# Recognition of a Bdellovibrionota helix-turn-helix protein by a minibinder

The target is a DNA-binding helix-turn-helix protein from Bdellovibrionota, or possibly one domain of it: MQQLLTKTIVDNLADKLKCKKKVLSSYLGVTPTTLSMNIEKPFAEVKDNKFGKRLLSLLYVVDAIGKDLSLSPDVMRHILVMPKYRTKEGMFLDVVSAIHYGEFNDEFLVEVAKAALHSLREKFDRDNTPAKNSLYHQALDA

The starting binder has 88 residues: MASPREILERLSPEQRERVERYLEIMGIDLDDPEAQKAVNTALIFVIIAGALTAEEYLELGADPEFLADNVEDLPPELREEVRRVLRR

Here is the predicted structure of the unmutated complex.
Amino acid sequence: MQQLLTKTIVDNLADKLKCKKKVLSSYLGVTPTTLSMNIEKPFAEVKDNKFGKRLLSLLYVVDAIGKDLSLSPDVMRHILVMPKYRTKEGMFLDVVSAIHYGEFNDEFLVEVAKAALHSLREKFDRDNTPAKNSLYHQALDA
Amino acid sequence: MASPREILERLSPEQRERVERYLEIMGIDLDDPEAQKAVNTALIFVIIAGALTAEEYLELGADPEFLADNVEDLPPELREEVRRVLRR
Repeated sequence: MQQLLTKTIVDNLADKLKCKKKVLSSYLGVTPTTLSMNIEKPFAEVKDNKFGKRLLSLLYVVDAIGKDLSLSPDVMRHILVMPKYRTKEGMFLDVVSAIHYGEFNDEFLVEVAKAALHSLREKFDRDNTPAKNSLYHQALDA
Repeated sequence: MASPREILERLSPEQRERVERYLEIMGIDLDDPEAQKAVNTALIFVIIAGALTAEEYLELGADPEFLADNVEDLPPELREEVRRVLRR
């Protein structure tokens, strides 16, 4: 069985997010040089270090939100940086900041992403509710 | 109103890192016609994260109407303070 390369995970993420590999270094909080050095290694060599753990967390979240086929790659990238999850301390977290902090399990990171998605859907609903005097409401009241 | 470059020059190192990360993630450079909107959006996210106040947003030369148009996207506890600052 062929060994899993780090490149395979990185390429999969870049494709799902429709972004350059340089953008992934920003998501992971590493330099482009660090990304380039790790991308050529078998994933088993990096999975337990900071880079590998962050890469897996990002993959987990992107796969989870990617199940929603209505989300464009641009919206997915936006969701990852929307600080909509409120902590008990009253601070607001986005997925990327939470990944960089490093104290959160992957299920919690998905909840952070869901808070951002929920916020976008509420905004969409507000912006697209017909006005009180719209033709739609006039027709309903006829 | 200050340009995207002028705003970035006025930010603290922490604030600048957050804004530059947003721009890079969204694929927007400072010469992009969308750069002003993207910087203003990133600054709103910095406000939500607690690393920038509405007064600082205005002092940076960011677009006050953009902040006003997006007040409803802020957490409820920040909205009245932002509205008060904008009325000045």

The site on the target combines a helical surface (including Val23, Ser26, Tyr27, His78, Val81, Ser97, His100 and Tyr101), strands bearing Lys84, Arg86, Gly90, Met91 and Phe92, and loop residues Met82, Pro83 and Asp94. At the start, binder helix 2 lies against the target's helices, helix 3 meets its Pro83 and Phe92, and the stretch from helix 5 to helix 6 reaches its strands.

All structures and binding changes here are computed predictions, not observations. Each mutant is built from, and compared with, the best design so far, called the template.

## 1. Binder position 24

The p.Glu24Lys mutant's predicted grip on the target is looser than before. Glu24, in helix 2, rests against target Lys22, whereas the mutant cannot be placed reliably on the target. Bringing two positive charges together is a plausible cause. The template is unchanged.

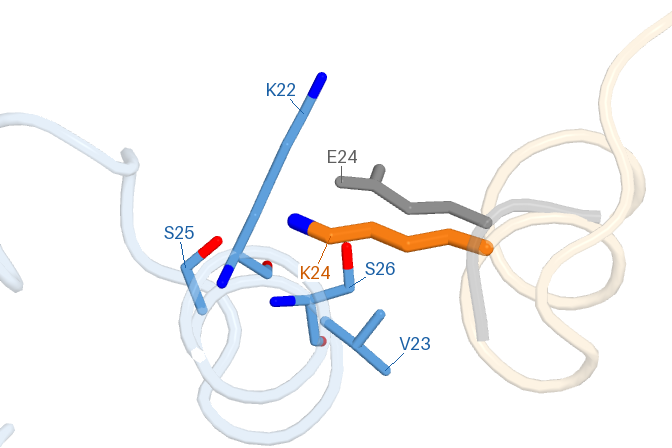
The p.Glu24Lys replacement overlaid on the template's pose near target Lys22 and Val23, with the old side chain gray, the new one orange and target residues blue. Each close-up shows one of several predicted models, with close polar atoms joined by dashes; a bond that most other predictions lack is treated as absent in the text.

## 2. Binder positions 48 and 72

After p.Ile48Ala and p.Glu72Ser, the modelled interface is far more stable. Ile48, in helix 3, packs against target Pro83 and Phe92. Alanine keeps the Phe92 contact and adds a hydrogen bond between the two backbones, perhaps because a smaller side chain lets the chains approach. In helix 5, Glu72 only grazes target Arg126, and serine has no lasting partner.

Elsewhere, binder Arg18 gains a hydrogen bond to target Ser97, and binder Arg21 engages target Ser26. Binder Ile25, Met26 and Asp73 lose links to target Arg77, His78 and Arg126, respectively. Neither replacement can be credited alone, and both enter the template.

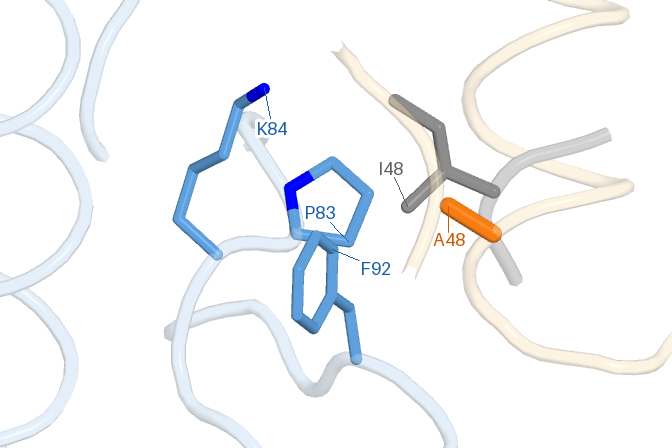
The p.Ile48Ala replacement beside target Pro83, Lys84 and Phe92.

## 3. Binder positions 70 and 73

Once p.Asn70Glu and p.Asp73Trp are made, the predicted interaction is severely undermined. Both lie in helix 5. Asn70 merely brushes target Lys123, but Asp73 holds target Lys84 by a salt bridge and a backbone hydrogen bond. No dependable pose emerges. Exchanging that carboxylate for a bulky, neutral ring is the likelier cause, although it is not isolated. Both replacements are dropped.

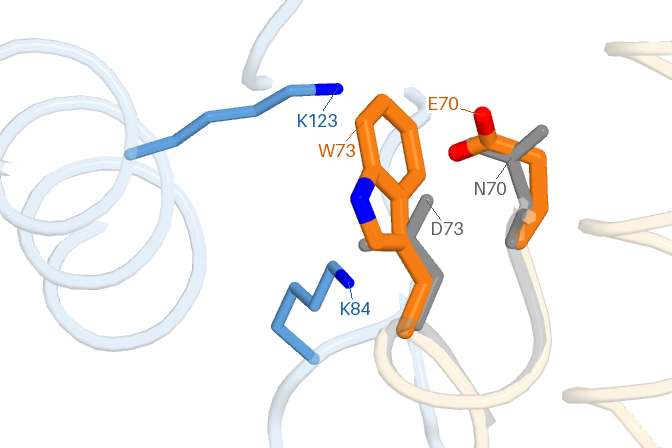
The p.Asn70Glu and p.Asp73Trp replacements overlaid on the template's pose, with target Lys84 and Lys123.

## 4. Binder positions 49 and 70

For p.Ala49Glu with p.Asn70Asp, binding is predicted to be much weaker than the template's. Ala49, in helix 3, sits at the edge of target Met91 and Phe92, and Asn70 has only its slight contact with target Lys123. The mutant's position is unresolved. A larger, charged group may fit poorly beside those nonpolar side chains, but either replacement could be responsible. The template stands.

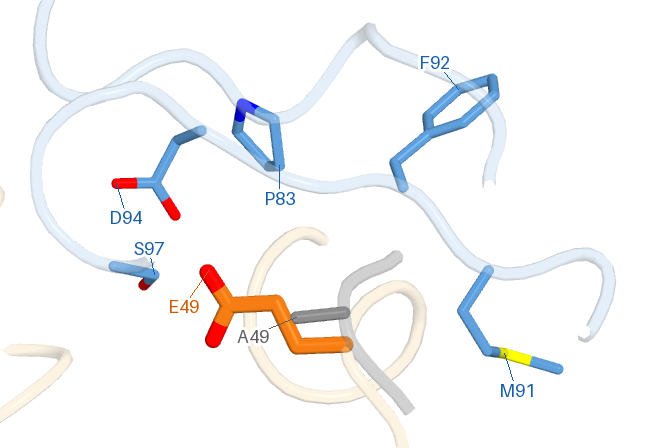
The p.Ala49Glu replacement overlaid on the template's pose, near target Met91, Phe92 and Asp94.

## 5. Binder positions 50 and 75

The mutant carrying p.Gly50Ile and p.Pro75Asp has a far looser predicted grip. Both positions are in loops: Gly50 skims target Met91, while Pro75 packs against target Met91 and Phe92. No credible complex results. Isoleucine adds bulk and aspartate puts charge against a nonpolar patch, so both are suspect. Neither is kept.

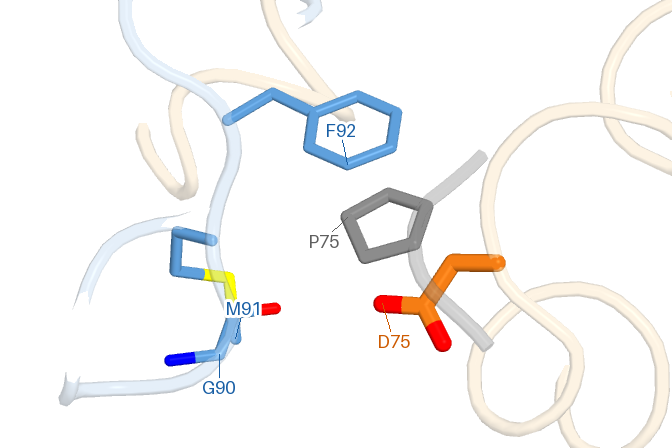
The p.Pro75Asp replacement overlaid on the template's pose, with target Gly90, Met91 and Phe92.

## 6. Binder position 50

The interface after p.Gly50Leu is predicted to be much less stable. This replacement alone leaves the binder without a reliable pose, although leucine would seem a good partner for nearby target Met91. The loop may need backbone angles that favor glycine, or may lack room for a large side chain. Either reading also fits the isoleucine in mutant 5. Gly50 stays.

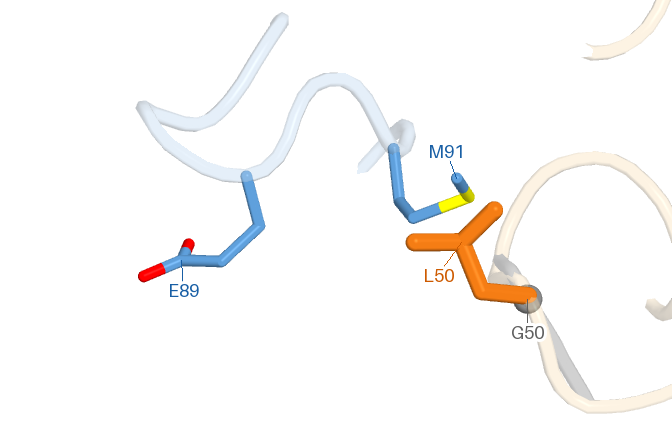
The p.Gly50Leu replacement overlaid on the template's pose, near target Glu89 and Met91.

## 7. Binder positions 75 and 78

With p.Pro75Ala and p.Leu78Gln in place, the computed interaction is greatly undermined. Pro75 and Leu78, the latter in helix 6, both pack against target Met91, and neither new residue does. Alanine retains target Phe92, which glutamine scarcely reaches. Hydrogen bonds from binder Arg21 to target Ser26 and from binder Asp73 to target Lys84 also disappear. Losing nonpolar cover and proline's rigidity may loosen the whole region. The template is retained.

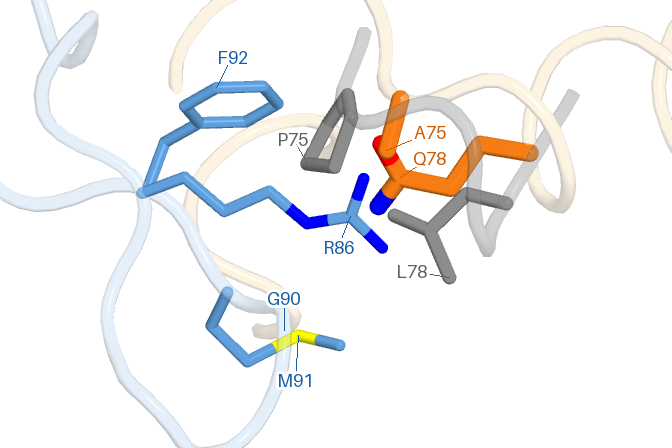
The p.Pro75Ala and p.Leu78Gln replacements with target Arg86, Met91 and Phe92.

## 8. Binder positions 25 and 75

The prediction for p.Ile25Val with p.Pro75Glu is much weaker binding. In helix 2, valine keeps isoleucine's packing against target Tyr27, Arg77 and Val81, and adds a backbone hydrogen bond to Arg77. Glu75 keeps target Phe92 but loses target Met91, as does binder Leu78, while binder Arg21 leaves target Ser26. The contacts point toward the proline replacement without proving it responsible. Neither replacement goes forward.

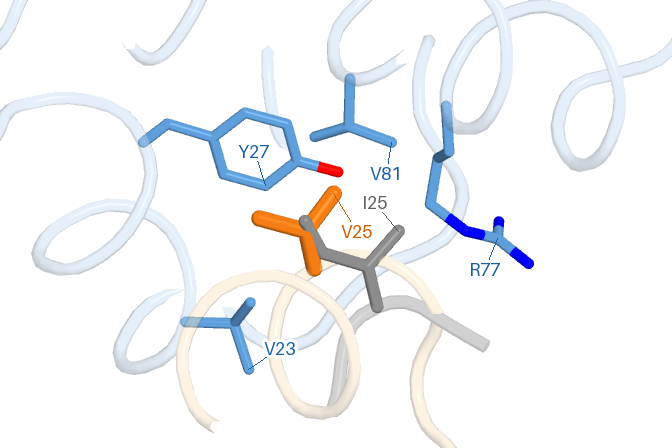
The p.Ile25Val replacement among target Val23, Tyr27, Arg77 and Val81.

## 9. Binder positions 18 and 26

The predicted grip of the p.Arg18Lys and p.Met26Asp mutant is far looser. In helix 2, Arg18 forms a salt bridge with target Asp94 and a hydrogen bond with target Ser97, while Met26 lightly touches target His78. The mutant has no trustworthy placement. Lysine keeps the charge but lacks arginine's broad hydrogen-bonding head, though the new aspartate may also contribute. The template stands.

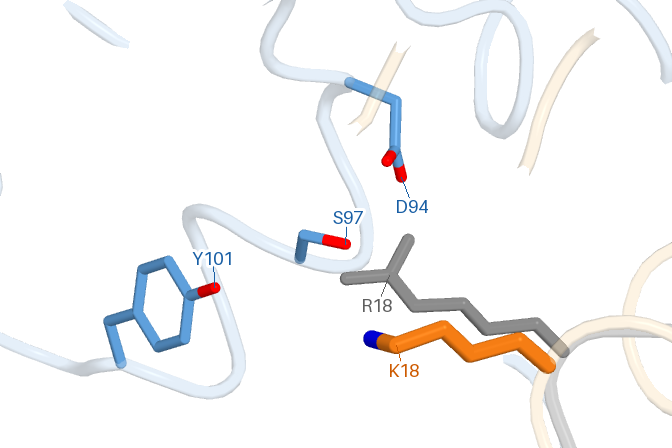
The p.Arg18Lys replacement overlaid on the template's pose, with target Asp94, Ser97 and Tyr101.

## 10. Binder positions 21 and 49

After p.Arg21Lys and p.Ala49Asp, the modelled interface is far less stable. Arg21, in helix 2, hydrogen-bonds to the backbone of target Ser26 and packs against that residue and target Val96. The mutant's pose is uncertain. Lysine may not reproduce those contacts, and position 49 again brings an acid close to target Met91 and Phe92. The effects cannot be separated, and both replacements are discarded.

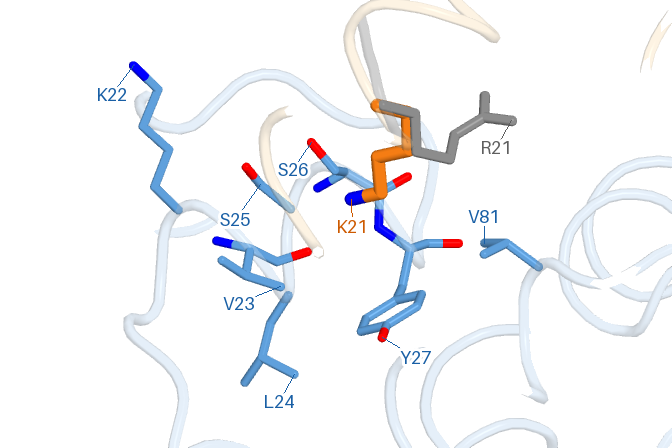
The p.Arg21Lys replacement overlaid on the template's pose, near target Ser26, Tyr27 and Val81.

## 11. Binder position 78

Once p.Leu78Ala is made, the predicted interaction is preserved at about the template's level. Alanine gives up leucine's packing against target Met91. Binder Pro76 gains contact with target Arg86, while binder Ile25 loses target Val81. Leucine thus seems dispensable, which casts more suspicion on the proline replacement in mutant 7, although glutamine may carry its own cost. The template keeps Leu78.

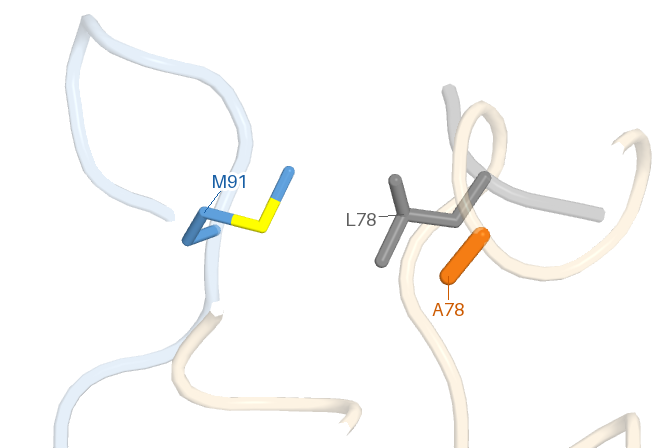
The p.Leu78Ala replacement beside target Met91.

## 12. Binder position 18

For p.Arg18Thr, predicted binding is greatly weakened relative to the template, and no convincing pose is found. Short, neutral threonine cannot form arginine's salt bridge with target Asp94 and probably cannot reach target Ser97. As a single replacement, it directly supports the importance of Arg18, which is retained.

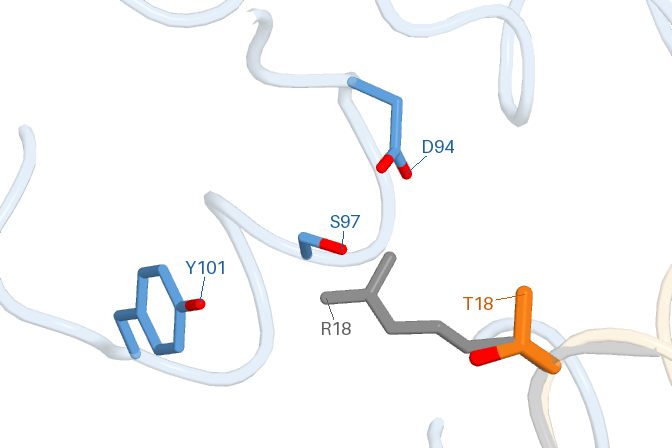
The p.Arg18Thr replacement overlaid on the template's pose, with target Asp94, Ser97 and Tyr101.

## 13. Binder position 24

The p.Glu24Met mutant's predicted grip is tighter than before. Methionine keeps glutamate's contact with target Lys22 and extends to target Val23, although binder Arg21 stops packing against target Ser26. Together with mutant 1, this suggests that the position benefits more from nonpolar packing than from either charge. The mutant becomes the template.

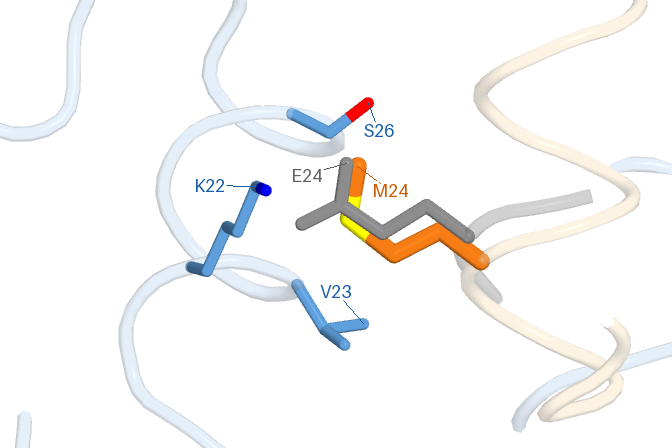
The p.Glu24Met replacement with target Lys22, Val23 and Ser26.

## 14. Binder positions 45 and 49

The interface after p.Phe45Leu and p.Ala49Gln is computed to be much less stable. In helix 3, Phe45 spans target His78, Met82 and Pro83, whereas leucine reaches only Pro83. Gln49 exchanges alanine's slight contacts for packing against target Pro83 and a hydrogen bond to target Asp94. Those additions may fail to offset the lost ring, or may themselves crowd the interface. Neither replacement is adopted.

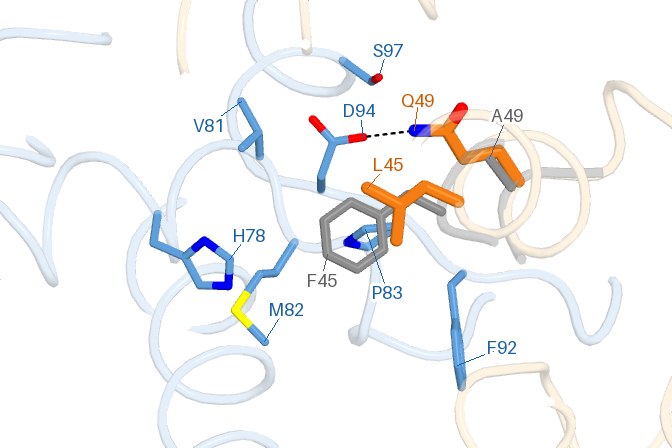
The p.Phe45Leu and p.Ala49Gln replacements with target His78, Met82, Pro83 and Asp94.

## 15. Binder positions 36 and 78

With p.Gln36Pro and p.Leu78Val, the predicted interaction is strengthened. Position 36, in helix 3, has no persistent target contact before or after, and valine packs against target Met91 as leucine does. The contacts do not explain the gain, and neither replacement is tested alone. Both join the template.

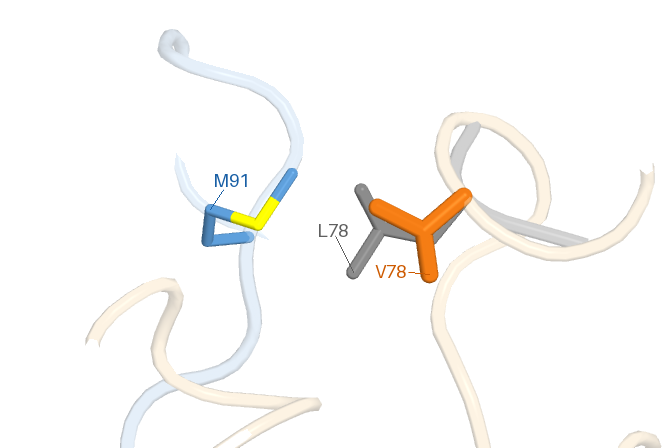
The p.Leu78Val replacement beside target Met91.

## 16. Binder positions 45 and 77

Binding with p.Phe45Leu and p.Glu77Ser is predicted to be far weaker. Phe45 covers target Met82 and Pro83, while Glu77, in helix 6, forms a salt bridge with target Arg86 and rests on target Gly90. The mutant yields no secure pose. It removes both an aromatic ring and a charge partner, and either loss could matter. The template is unchanged.

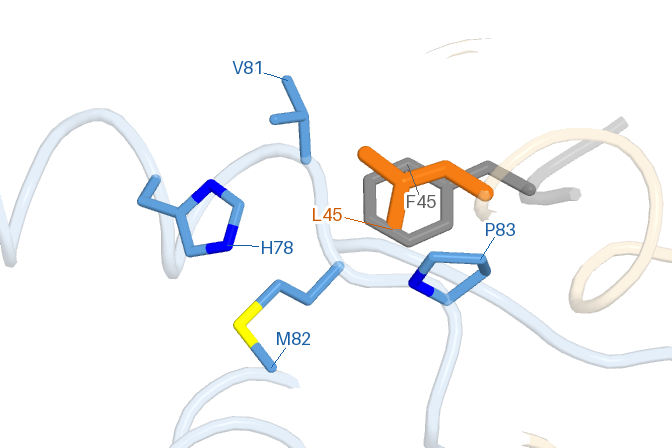
The p.Phe45Leu replacement near target His78, Val81, Met82 and Pro83.

## 17. Binder positions 17 and 18

The mutant combining p.Glu17Asp and p.Arg18Thr has a much looser predicted grip. In helix 2, Glu17 just reaches target His100, and Arg18 now hydrogen-bonds to target Ser97 and Tyr101. The complex cannot be modelled with confidence. Mutant 12 suggests that losing the arginine is enough to account for this. Both replacements are set aside.

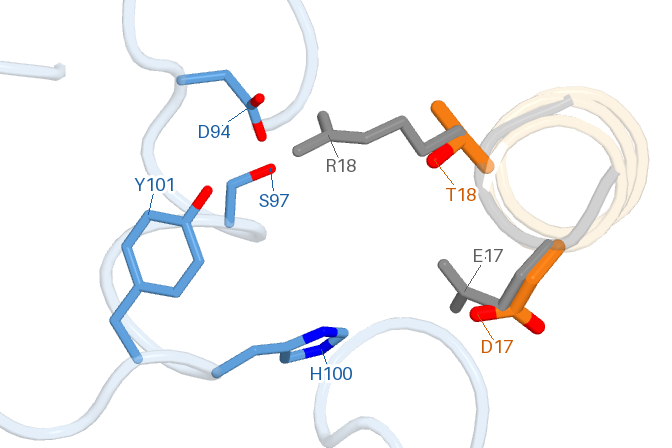
The p.Glu17Asp and p.Arg18Thr replacements overlaid on the template's pose, with target Ser97, His100 and Tyr101.

## 18. Binder positions 74 and 75

After p.Leu74Ile and p.Pro75Leu, the modelled interface is far less stable. Loop position 74 shifts its marginal contact from target Phe92 to target Lys84, and Leu75 keeps none of proline's packing against target Met91 and Phe92. Binder Asp73 trades its salt bridge with target Lys84 for one with target Arg126. Binder Arg18 loses target Tyr101, and binder Glu77 loses target Gly90. Since leucine is also nonpolar, proline's shape may be what matters, though position 74 changes too. The template stands.

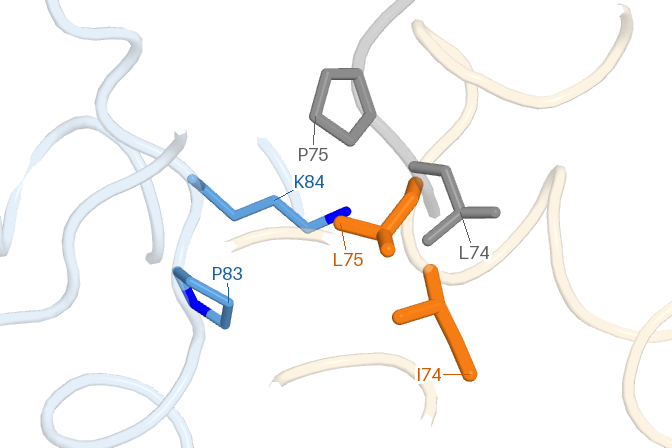
The p.Leu74Ile and p.Pro75Leu replacements near target Pro83 and Lys84, with the earlier binder overlaid on the new pose.

## The resulting design

The best design overall is mutant 15, which carries p.Glu24Met, p.Gln36Pro, p.Ile48Ala, p.Glu72Ser and p.Leu78Val. Its interface is modelled with confidence, and its predicted binding is far better than that of the starting binder.

Its sequence is: MASPREILERLSPEQRERVERYLMIMGIDLDDPEAPKAVNTALIFVIAAGALTAEEYLELGADPEFLADNVSDLPPEVREEVRRVLRR

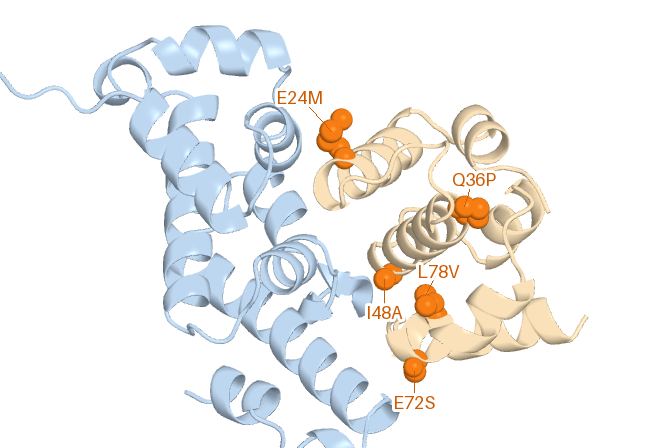
The whole final complex, with the target pale blue, the binder pale orange and side chains that differ from the start as orange spheres.

## What the target asks of a binder

Along binder helix 2, the predictions favor a long hydrogen-bond donor, Arg18, facing target Ser97 and Tyr101, and nonpolar Met24 against target Val23. Arg21 reaches target Ser97 and His100 in the final model, while Tyr22, Ile25 and Met26 cover the target surface around Tyr27, His78 and Val81.

Around helix 3, they favor aromatic Phe45 over target Met82 and Pro83, followed by small residues: Ala48, whose backbone bonds to target Phe92, then Ala49 and Gly50. At the target's strands, they favor acidic Asp73 and Glu77 paired with target Lys84 and Arg86, and Pro75 against target Met91 and Phe92. Binder position 78 is more permissive, accepting leucine, alanine or valine.

The clearest things to avoid in the binder, each predicted to weaken binding on its own, are threonine at 18, lysine at 24 and leucine at 50. Enlarging Ala49, replacing Pro75, shrinking Phe45, substituting lysine for Arg18 or Arg21, and removing the acid at 73 or 77 also appear unfavorable, but that evidence comes only from paired replacements.